# Redesigning an antibody Fv against tomato pathogenesis-related leaf protein 4

The surface this Fv covers on pathogenesis-related leaf protein 4, from Solanum lycopersicum, is made mostly of loops, with a few helix and strand residues joining in. It includes a glycine-rich loop and a stretch near the C-terminus, and it mixes valine, proline and tryptophan with charged side chains.

Target sequence: QNSPQDYLAVHNDARAQVGVGPMSWDANLASRAQNYANSRAGDCNLIHSGAGENLAKGGGDFTGRAAVQLWVSERPDYNYATNQCVGGKMCGHYTQVVWRNSVRLGCGRARCNNGWWFISCNYDPVGNWVGERPY

Starting Fv: VH: EVQLVQSGAEVKKPGESLKISCKGSGYTSTIFYIGWVRQMPGKGLEWMGMIFLLLGDTRYSPSFQGQVTISADKSITTAYLQWSSLKASDTAMYYCARFESGRDYFIADPWGQGTLVTVSS VL: DIVMTQTPLSSPVTLGQPASISCRSSQSVLNLYSIDLLSWLQQRPGQPPRLLIYKVSNRASGVPDRFSGSGAGTDFTLKISRVEAEDVGVYYCMQIVSSPFTFGGGTKVEIK

Backbone model:
């Protein structure tokens, strides 16, 4: 499953849990995300193309919902009081998901040559400003 | 094309309140930031803070936290900078600028024309 | 706060000669996406600031190609290949990677 609602539903559920308003789908962001995912199909490497981007890859039936749930799974690794990731762990995918001022979302998915899926989501305005809290 | 037009010059006395404005035109949404920058006479630029017009989320430089209020009226695409009690040391040129963080750029463009605030007895 | 230090403070230049302005940040201006968020602004006498260069080396729309930016990490340079009379003004570097956003102290370019 790779519909806009698959991405939005998980994003907006996570946002609601912290009192942050929902995102809406942006076709231009989605087109850019899809083009980038297509360009990575050869090597499937999680290399960022720009700011305001969450990337994921997975084998089997790797859905849009599964990708966003992976990013949201970083929530326990984010310490709101200190605005830091716990113990050097990654939490920046989660903080972008719940970034209050990021109000537009667009995502794309491509099948890689190795049989895995590559997923990119783009956000606007860009979140994860250093020293700023997501909410 | 986005343009920022600021309210006119102000001459005030210490202790008076003041609210100056920065109005945007030529854009289709309120999904952007307006920031305020102070330039004291003969001095450089100081970022005071910014506001996200859509949601009213406001950030202040620590140097200006509690000294000014930044607010917005998104219905008219306008940001405000406000003092409750002016000091002579508030005499400066105040600029607004659009702070945009896009995928391919982070920029402060365009800039308003400036509002000269003079505080003297 | 990230401190931005510009040198020189004043750069008197003969018309048609190059100018070079240095900006050093007290810490990295690299964001989480490996982009250096360093801009250069020009302020002509009596005018508001104007964006010249963003992301270290990208010229803003309408900026002549005699302006160029370079650098990485904490050390950045603005160059004007051939200074013209209209280039007189104060130049500021600026970081927008971390709040509070900060400017260099400015470099005055003037014709001698």
């Amino acid at each position: 499953q790779n519909s806009p609602q698959d991405y939005l539903a998980v994003h907006n559920d996570a946002r609601a849990q912290v009192g942050v308003g929902p995102m809406s789908w942006d076709a231009n962001l989605a087109s850019r995300a899809q083009n980038y995912a297509n360009s990575r199909a050869g090597d499937c490497n999680l290399i960022h193309s720009g700011a305001g981007e969450n990337l994921a890859k997975g084998g089997g039936d790797f859905t849009g919902r599964a990708a966003v749930q992976l990013w949201v799974s970083e929530r326990p690794d984010y310490n709101y009081a200190t605005n830091q990731c716990v113990g050097g762990k990654m939490c920046g995918h989660y903080t972008q998901v719940v970034w209050r001022n990021s109000v537009r979302l667009g995502c794309g998915r491509a099948r890689c040559n190795n049989g895995w899926w590559f997923i990119s989501c783009n956000y606007d305005p860009v979140g994860n400003w250093v020293g700023e809290r997501p909410y | 094309e986005v343009q920022l037009v600021q309210s006119g010059a102000e001459v005030k006395k210490p202790g008076e309140s003041l609210k100056i404005s920065c109005k945007g035109s030529g854009y289709t949404s309120t999904i952007f930031y307006i920031g305020w920058v102070r330039q004291m006479p003969g001095k450089g630029l100081e970022w005071m803070g910014m506001i996200f017009l859509l949601l009213g989320d406001t950030r202040y430089s620590p140097s200006f936290q509690g000294q000014v209020t930044i607010s917005a009226d998104k219905s008219i695409t306008t940001a405000y900078l406000q003092w409750s009690s002016l000091k002579a040391s508030d005499t400066a040129m105040y600029y607004c600028a659009r702070f945009e963080s896009g995928r391919d750029y982070f920029i402060a463009d365009p800039w308003g024309q400036g509002t000269l605030v003079t505080v003297s007895s | 706060d990230i401190v931005m230090t510009q040198t020189p403070l004043s750069s008197p230049v003969t018309l048609g000669q190059p100018a070079s302005i240095s900006c050093r940040s007290s810490q990295s201006v690299l964001n989480l996406y490996s982009i250096d968020l360093l801009s250069w602004l020009q302020q002509r006498p009596g005018q508001p600031p104007r964006l010249l260069i963003y992301k270290v080396s990208n010229r803003a729309s309408g900026v002549p190609d005699r302006f160029s930016g370079s650098g990485a990490g904490t050390d950045f340079t603005l160059k004007i290949s051939r200074v013209e009379a209209e280039d007189v003004g104060v130049y500021y570097c600026m970081q927008i990677v971390s709040s509070p956003f900060t400017f260099g102290g400015g470099t005055k370019v003037e014709i001698k």

None of these binders has been made or assayed, so every structure and binding outcome below is a computed prediction. Binder residues are labelled VH or VL, and numbering runs sequentially along each chain instead of following an antibody scheme. The starting Fv is the first running best.

## 1. VH E100K

With VH E100K, predicted binding comes out weaker than for the running best, so the substitution is dropped. Neither glutamate nor lysine holds a steady target contact at this CDR-H3 position. Elsewhere, VH Asp57 loses its salt bridge to target Arg100, VL Leu32 leaves target Asn128, and VL Ser98 leaves target Val130. The charge reversal may act indirectly, by changing how the binder's loops sit.

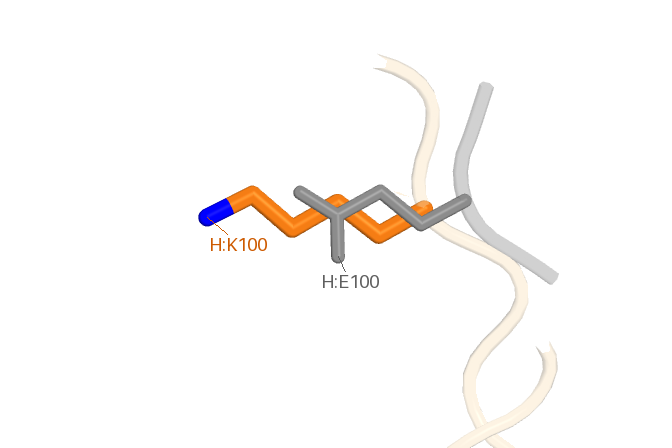
VH E100K, with the old side chain gray and the new one orange; target residues, blue in these close-ups, are too distant to appear here. Here and below, any dashes link polar atoms that lie close in one sampled model; the description keeps to bonds found in a majority of the models.

## 2. VL F101Y

All told, the VL F101Y variant is predicted to bind slightly more weakly than the running best, and it is set aside. Both rings lie against target Trp129 from CDR-L3, and the added hydroxyl finds no hydrogen-bond partner on the target. The small cost may come from changes elsewhere, including a lost hydrogen bond between VH Arg103 and target Ser49.

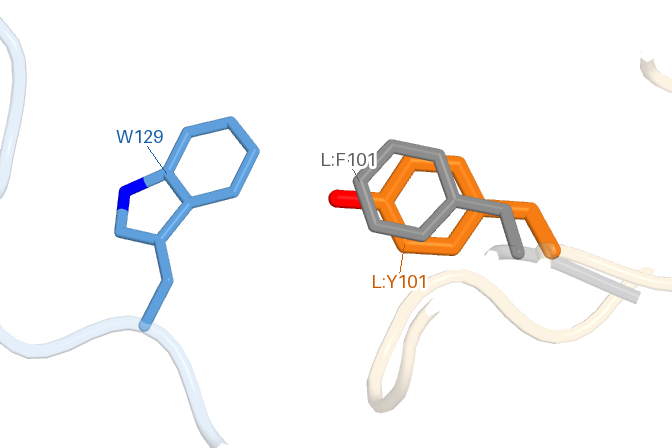
VL F101Y beside target Trp129.

## 3. VH L55F

Put VH L55F on the binder, and computed affinity roughly matches the running best. In CDR-H2, VH Leu55 rests against target Arg100, whereas phenylalanine meets target Asp26, Arg104 and Asp124 in a shifted pose. VH Ile31 also trades target Val103, Arg104 and Pro125 for target Arg32. Gains and losses appear to cancel, and leucine stays.

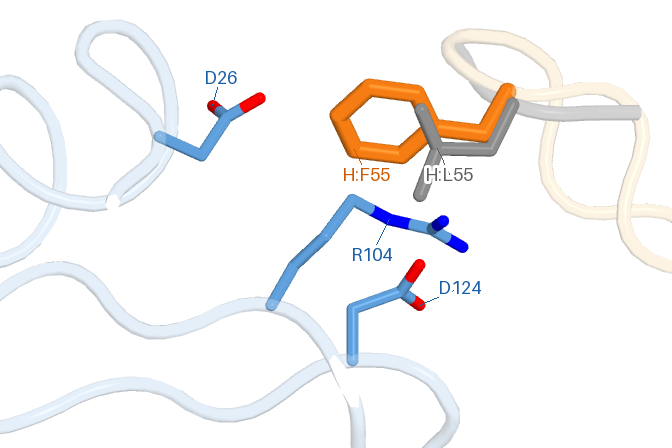
VH L55F with target Asp26, Arg104 and Asp124, the old binder overlaid on the new pose.

## 4. VH S101Y

The predicted affinity conferred by VH S101Y trails that of the running best by a wide margin. VH Ser101, in CDR-H3, makes a backbone-to-backbone hydrogen bond with target Val126 and nestles against that residue and target Trp129. With tyrosine, the complex cannot be placed reliably, so there are no new contacts to read. A broad, rigid ring may not fit where the backbones come so close. Serine is retained.

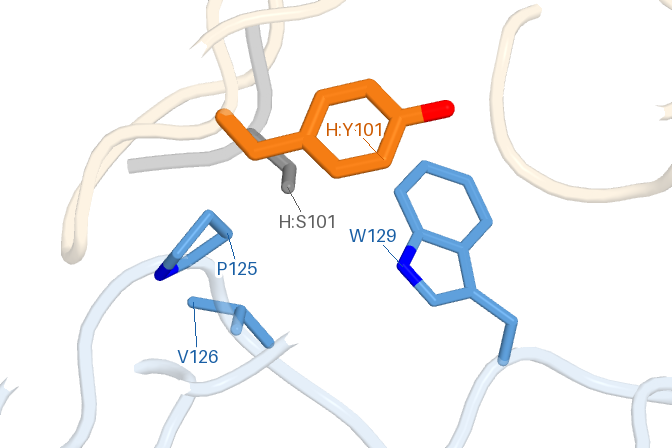
VH S101Y with target Pro125, Val126 and Trp129.

## 5. VH R59N

VH R59N is expected to weaken binding greatly, and the running best stands. VH Arg59, in CDR-H2, lies against target Glu132 and forms a salt bridge with it. The asparagine variant yields no trustworthy bound structure. Being short and neutral, asparagine cannot reproduce that ion pair, which suggests the pairing is an important anchor.

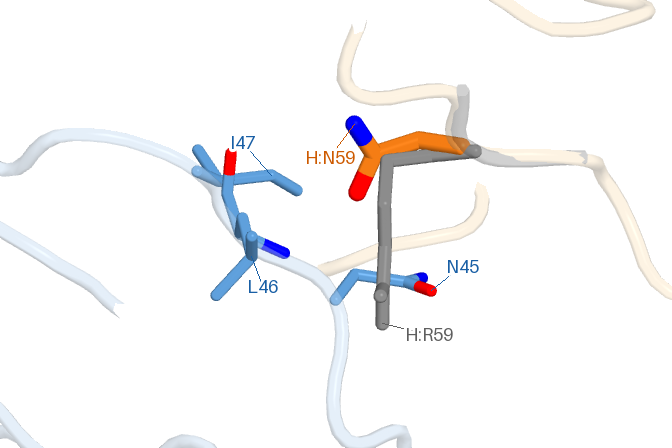
VH R59N with target Asn45, Leu46 and Ile47, the old binder overlaid on the new pose.

## 6. VL S99R

With VL S99R, modelled binding comes out stronger than for the running best. In CDR-L3, VL Ser99 touches and hydrogen-bonds to target Glu132, and arginine replaces this with a salt bridge. Offering that carboxylate another positive partner alongside VH Arg59 plausibly outweighs the lost contact between VH Met50 and target Trp129. This variant becomes the running best.

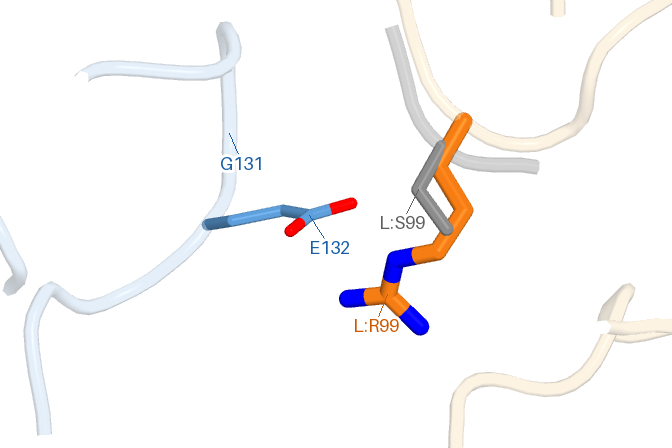
VL S99R beside target Gly131 and Glu132.

## 7. VH L54V

Overall, the VH L54V variant is predicted to bind more weakly than the running best and is not kept. VH Leu54, in CDR-H2, makes a hydrophobic contact with target Val103, while valine has no lasting contact with the target. It is probably too short to reach, and gains elsewhere, such as VH Leu55 meeting target Asn101, apparently do not compensate.

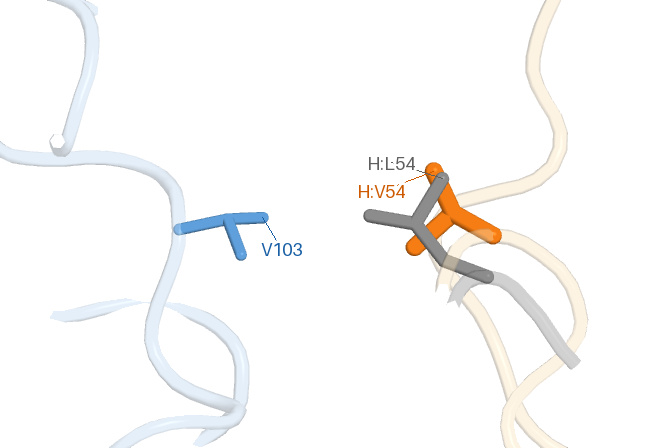
VH L54V with target Val103.

## 8. VL I96V

Put VL I96V on the binder, and predicted affinity is about level with the running best. Both side chains only graze target Trp129 from CDR-L3, so trimming a methyl group probably removes little from the interface. Some contacts rearrange elsewhere, and the salt bridge from VH Asp57 to target Arg100 disappears without an evident net cost. Isoleucine stays.

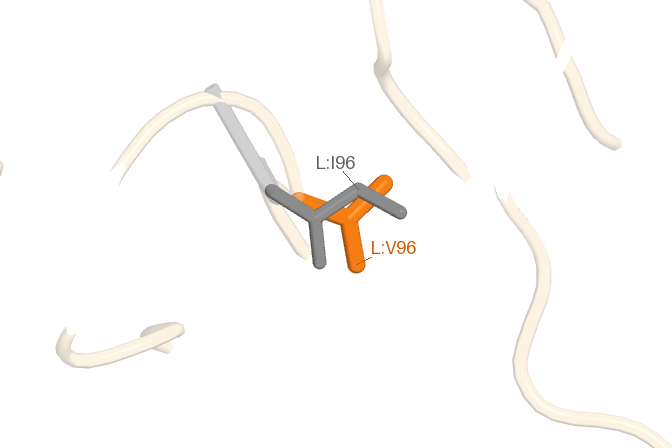
VL I96V, with no target residue near enough to be drawn.

## 9. VH I31Y

The computed affinity with VH I31Y falls far below that of the running best, so it is discarded. VH Ile31, in CDR-H1, sits against target Val103, Arg104 and Pro125. Tyrosine keeps the valine and arginine contacts and adds a hydrogen bond to the latter, but loses the proline. VH Asp57 also loses its salt bridge, and VH Arg103 its packing against target Arg32. A compact aliphatic side chain may fit this patch better, though the contacts do not fully explain so large a drop.

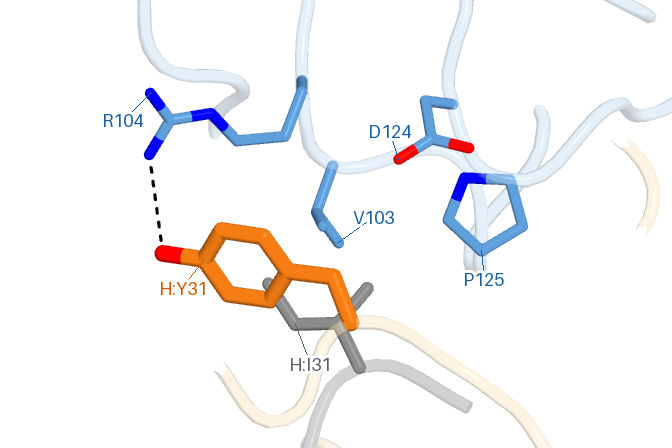
VH I31Y with target Val103, Arg104, Asp124 and Pro125.

## 10. VH S101M

VH S101M is expected to improve binding slightly, and it joins VL S99R in the running best. Like serine, methionine keeps the backbone hydrogen bond to target Val126 and leans on target Trp129, although VL Phe101 loses its contact with that tryptophan. No new contact accounts for the gain. A flexible, nonpolar chain may settle against the indole in a way that the rigid tyrosine cannot.

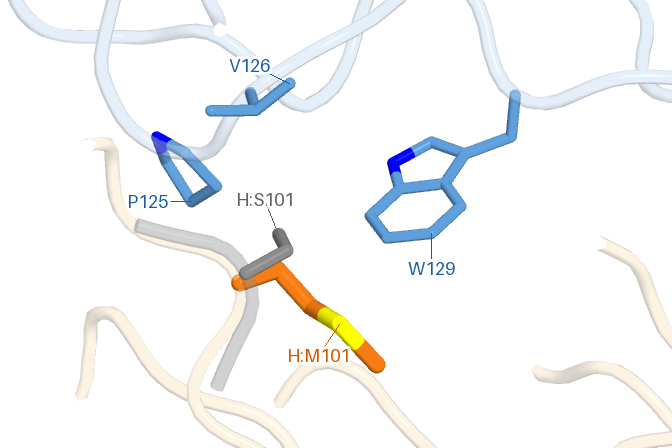
VH S101M with target Pro125, Val126 and Trp129.

## 11. VH R103V

With VH R103V, predicted binding probably comes out weaker than for the running best, and arginine stays. In CDR-H3, VH Arg103 hydrogen-bonds to target Ser49, forms a salt bridge with target Glu53 and touches target Asn122, but sits near the like charge of target Arg32. Valine removes that repulsion, contacts target Arg32 and Asn122, and makes a backbone hydrogen bond with target Ala51. Losing the arginine's polar interactions may cost more than these changes return.

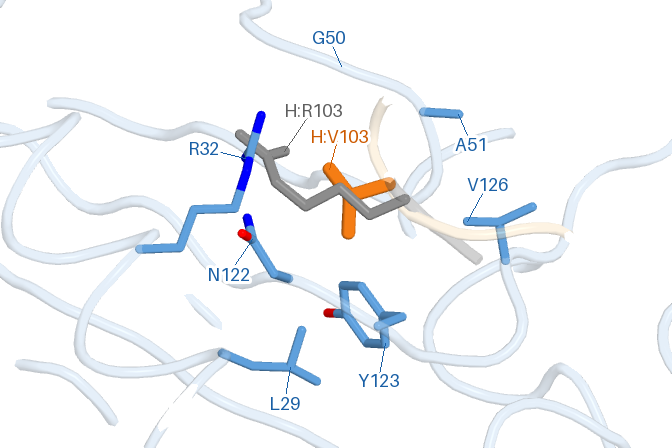
VH R103V among target residues including Arg32, Gly50, Ala51 and Asn122.

## 12. VH L55R

All told, the VH L55R variant is predicted to bind far more weakly than the running best and is dropped. Leucine lies against target Arg100, while the arginine variant has no dependable binding orientation. Since the bulky but neutral phenylalanine is tolerated, albeit with a shifted pose, positive charge beside target Arg100 is a likelier culprit than size alone.

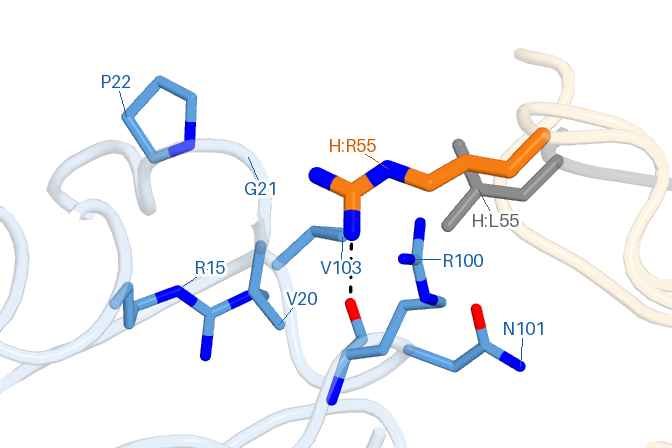
VH L55R with target residues including Arg15, Arg100, Asn101 and Val103.

## 13. VH D57L

Put VH D57L on the binder, and modelled affinity decreases sharply relative to the running best. VH Asp57, in CDR-H2, pairs with the charge of target Arg100 and both touches and hydrogen-bonds to target Asn101. Leucine merely rests against target Arg100. Because VL I96V loses the same salt bridge with little effect, the bond to target Asn101 may be the more important loss. Aspartate is retained.

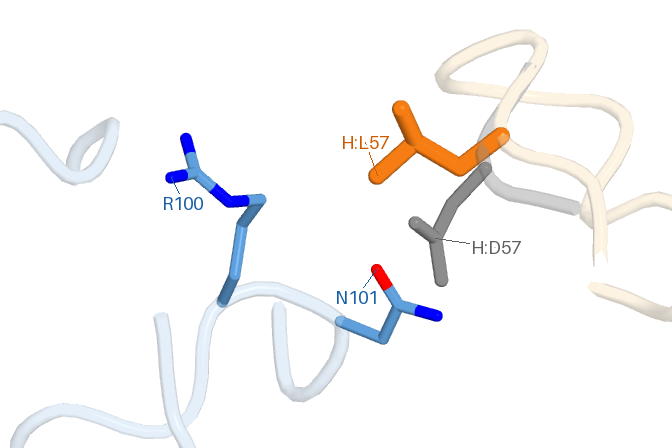
VH D57L beside target Arg100 and Asn101.

## 14. VH L54Y

The predicted affinity conferred by VH L54Y slightly exceeds that of the running best, and the substitution is carried forward. Tyrosine contacts target Val103 as leucine does, with no new hydrogen bond to the target. Taken with the valine result, this suggests that reach matters here, and the ring may cover the target side chain a little better.

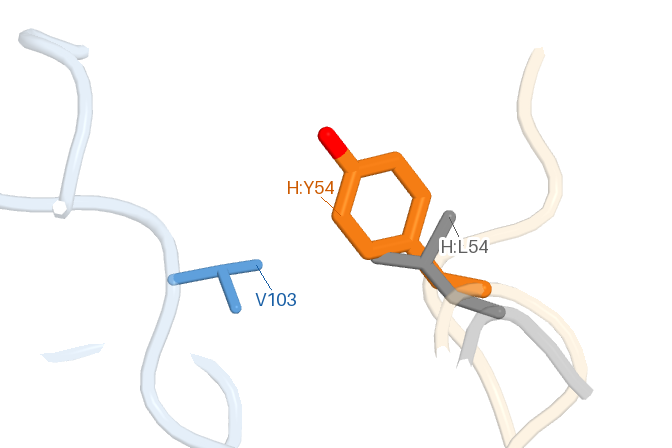
VH L54Y beside target Val103.

## The final design and what this target favors

The best design overall combines VL S99R, VH S101M and VH L54Y. It is predicted to bind far better than the starting Fv, with moderate confidence in the modelled interface.

Final Fv: VH: EVQLVQSGAEVKKPGESLKISCKGSGYTSTIFYIGWVRQMPGKGLEWMGMIFLYLGDTRYSPSFQGQVTISADKSITTAYLQWSSLKASDTAMYYCARFEMGRDYFIADPWGQGTLVTVSS VL: DIVMTQTPLSSPVTLGQPASISCRSSQSVLNLYSIDLLSWLQQRPGQPPRLLIYKVSNRASGVPDRFSGSGAGTDFTLKISRVEAEDVGVYYCMQIVSRPFTFGGGTKVEIK

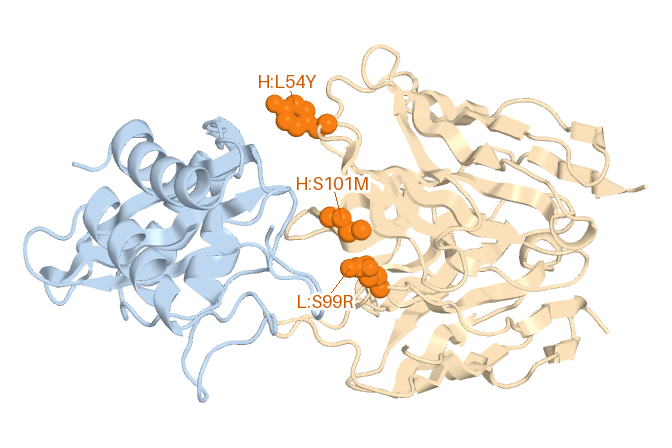
The whole final complex, with the target pale blue, the binder pale orange and side chains that differ from the start as orange spheres.

At the polar sites, the predictions favor arginine at both VH 59 and VL 99, facing target Glu132, and aspartate at VH 57. That aspartate keeps its hydrogen bond to target Asn101 in the final model, even without its salt bridge. VH Arg103 is probably worth keeping for target Ser49 and Glu53.

Around target Val103, they favor isoleucine at VH 31 and a side chain with enough reach at VH 54, where tyrosine edges out leucine. At VH 101, they slightly prefer methionine to serine against target Trp129, with the backbone bond to target Val126 intact.

They argue against tyrosine at VH 31 or VH 101, positive charge at VH 55 or VH 100, shortening VH 54, and trading the charged side chains at VH 57 or VH 59 for neutral ones.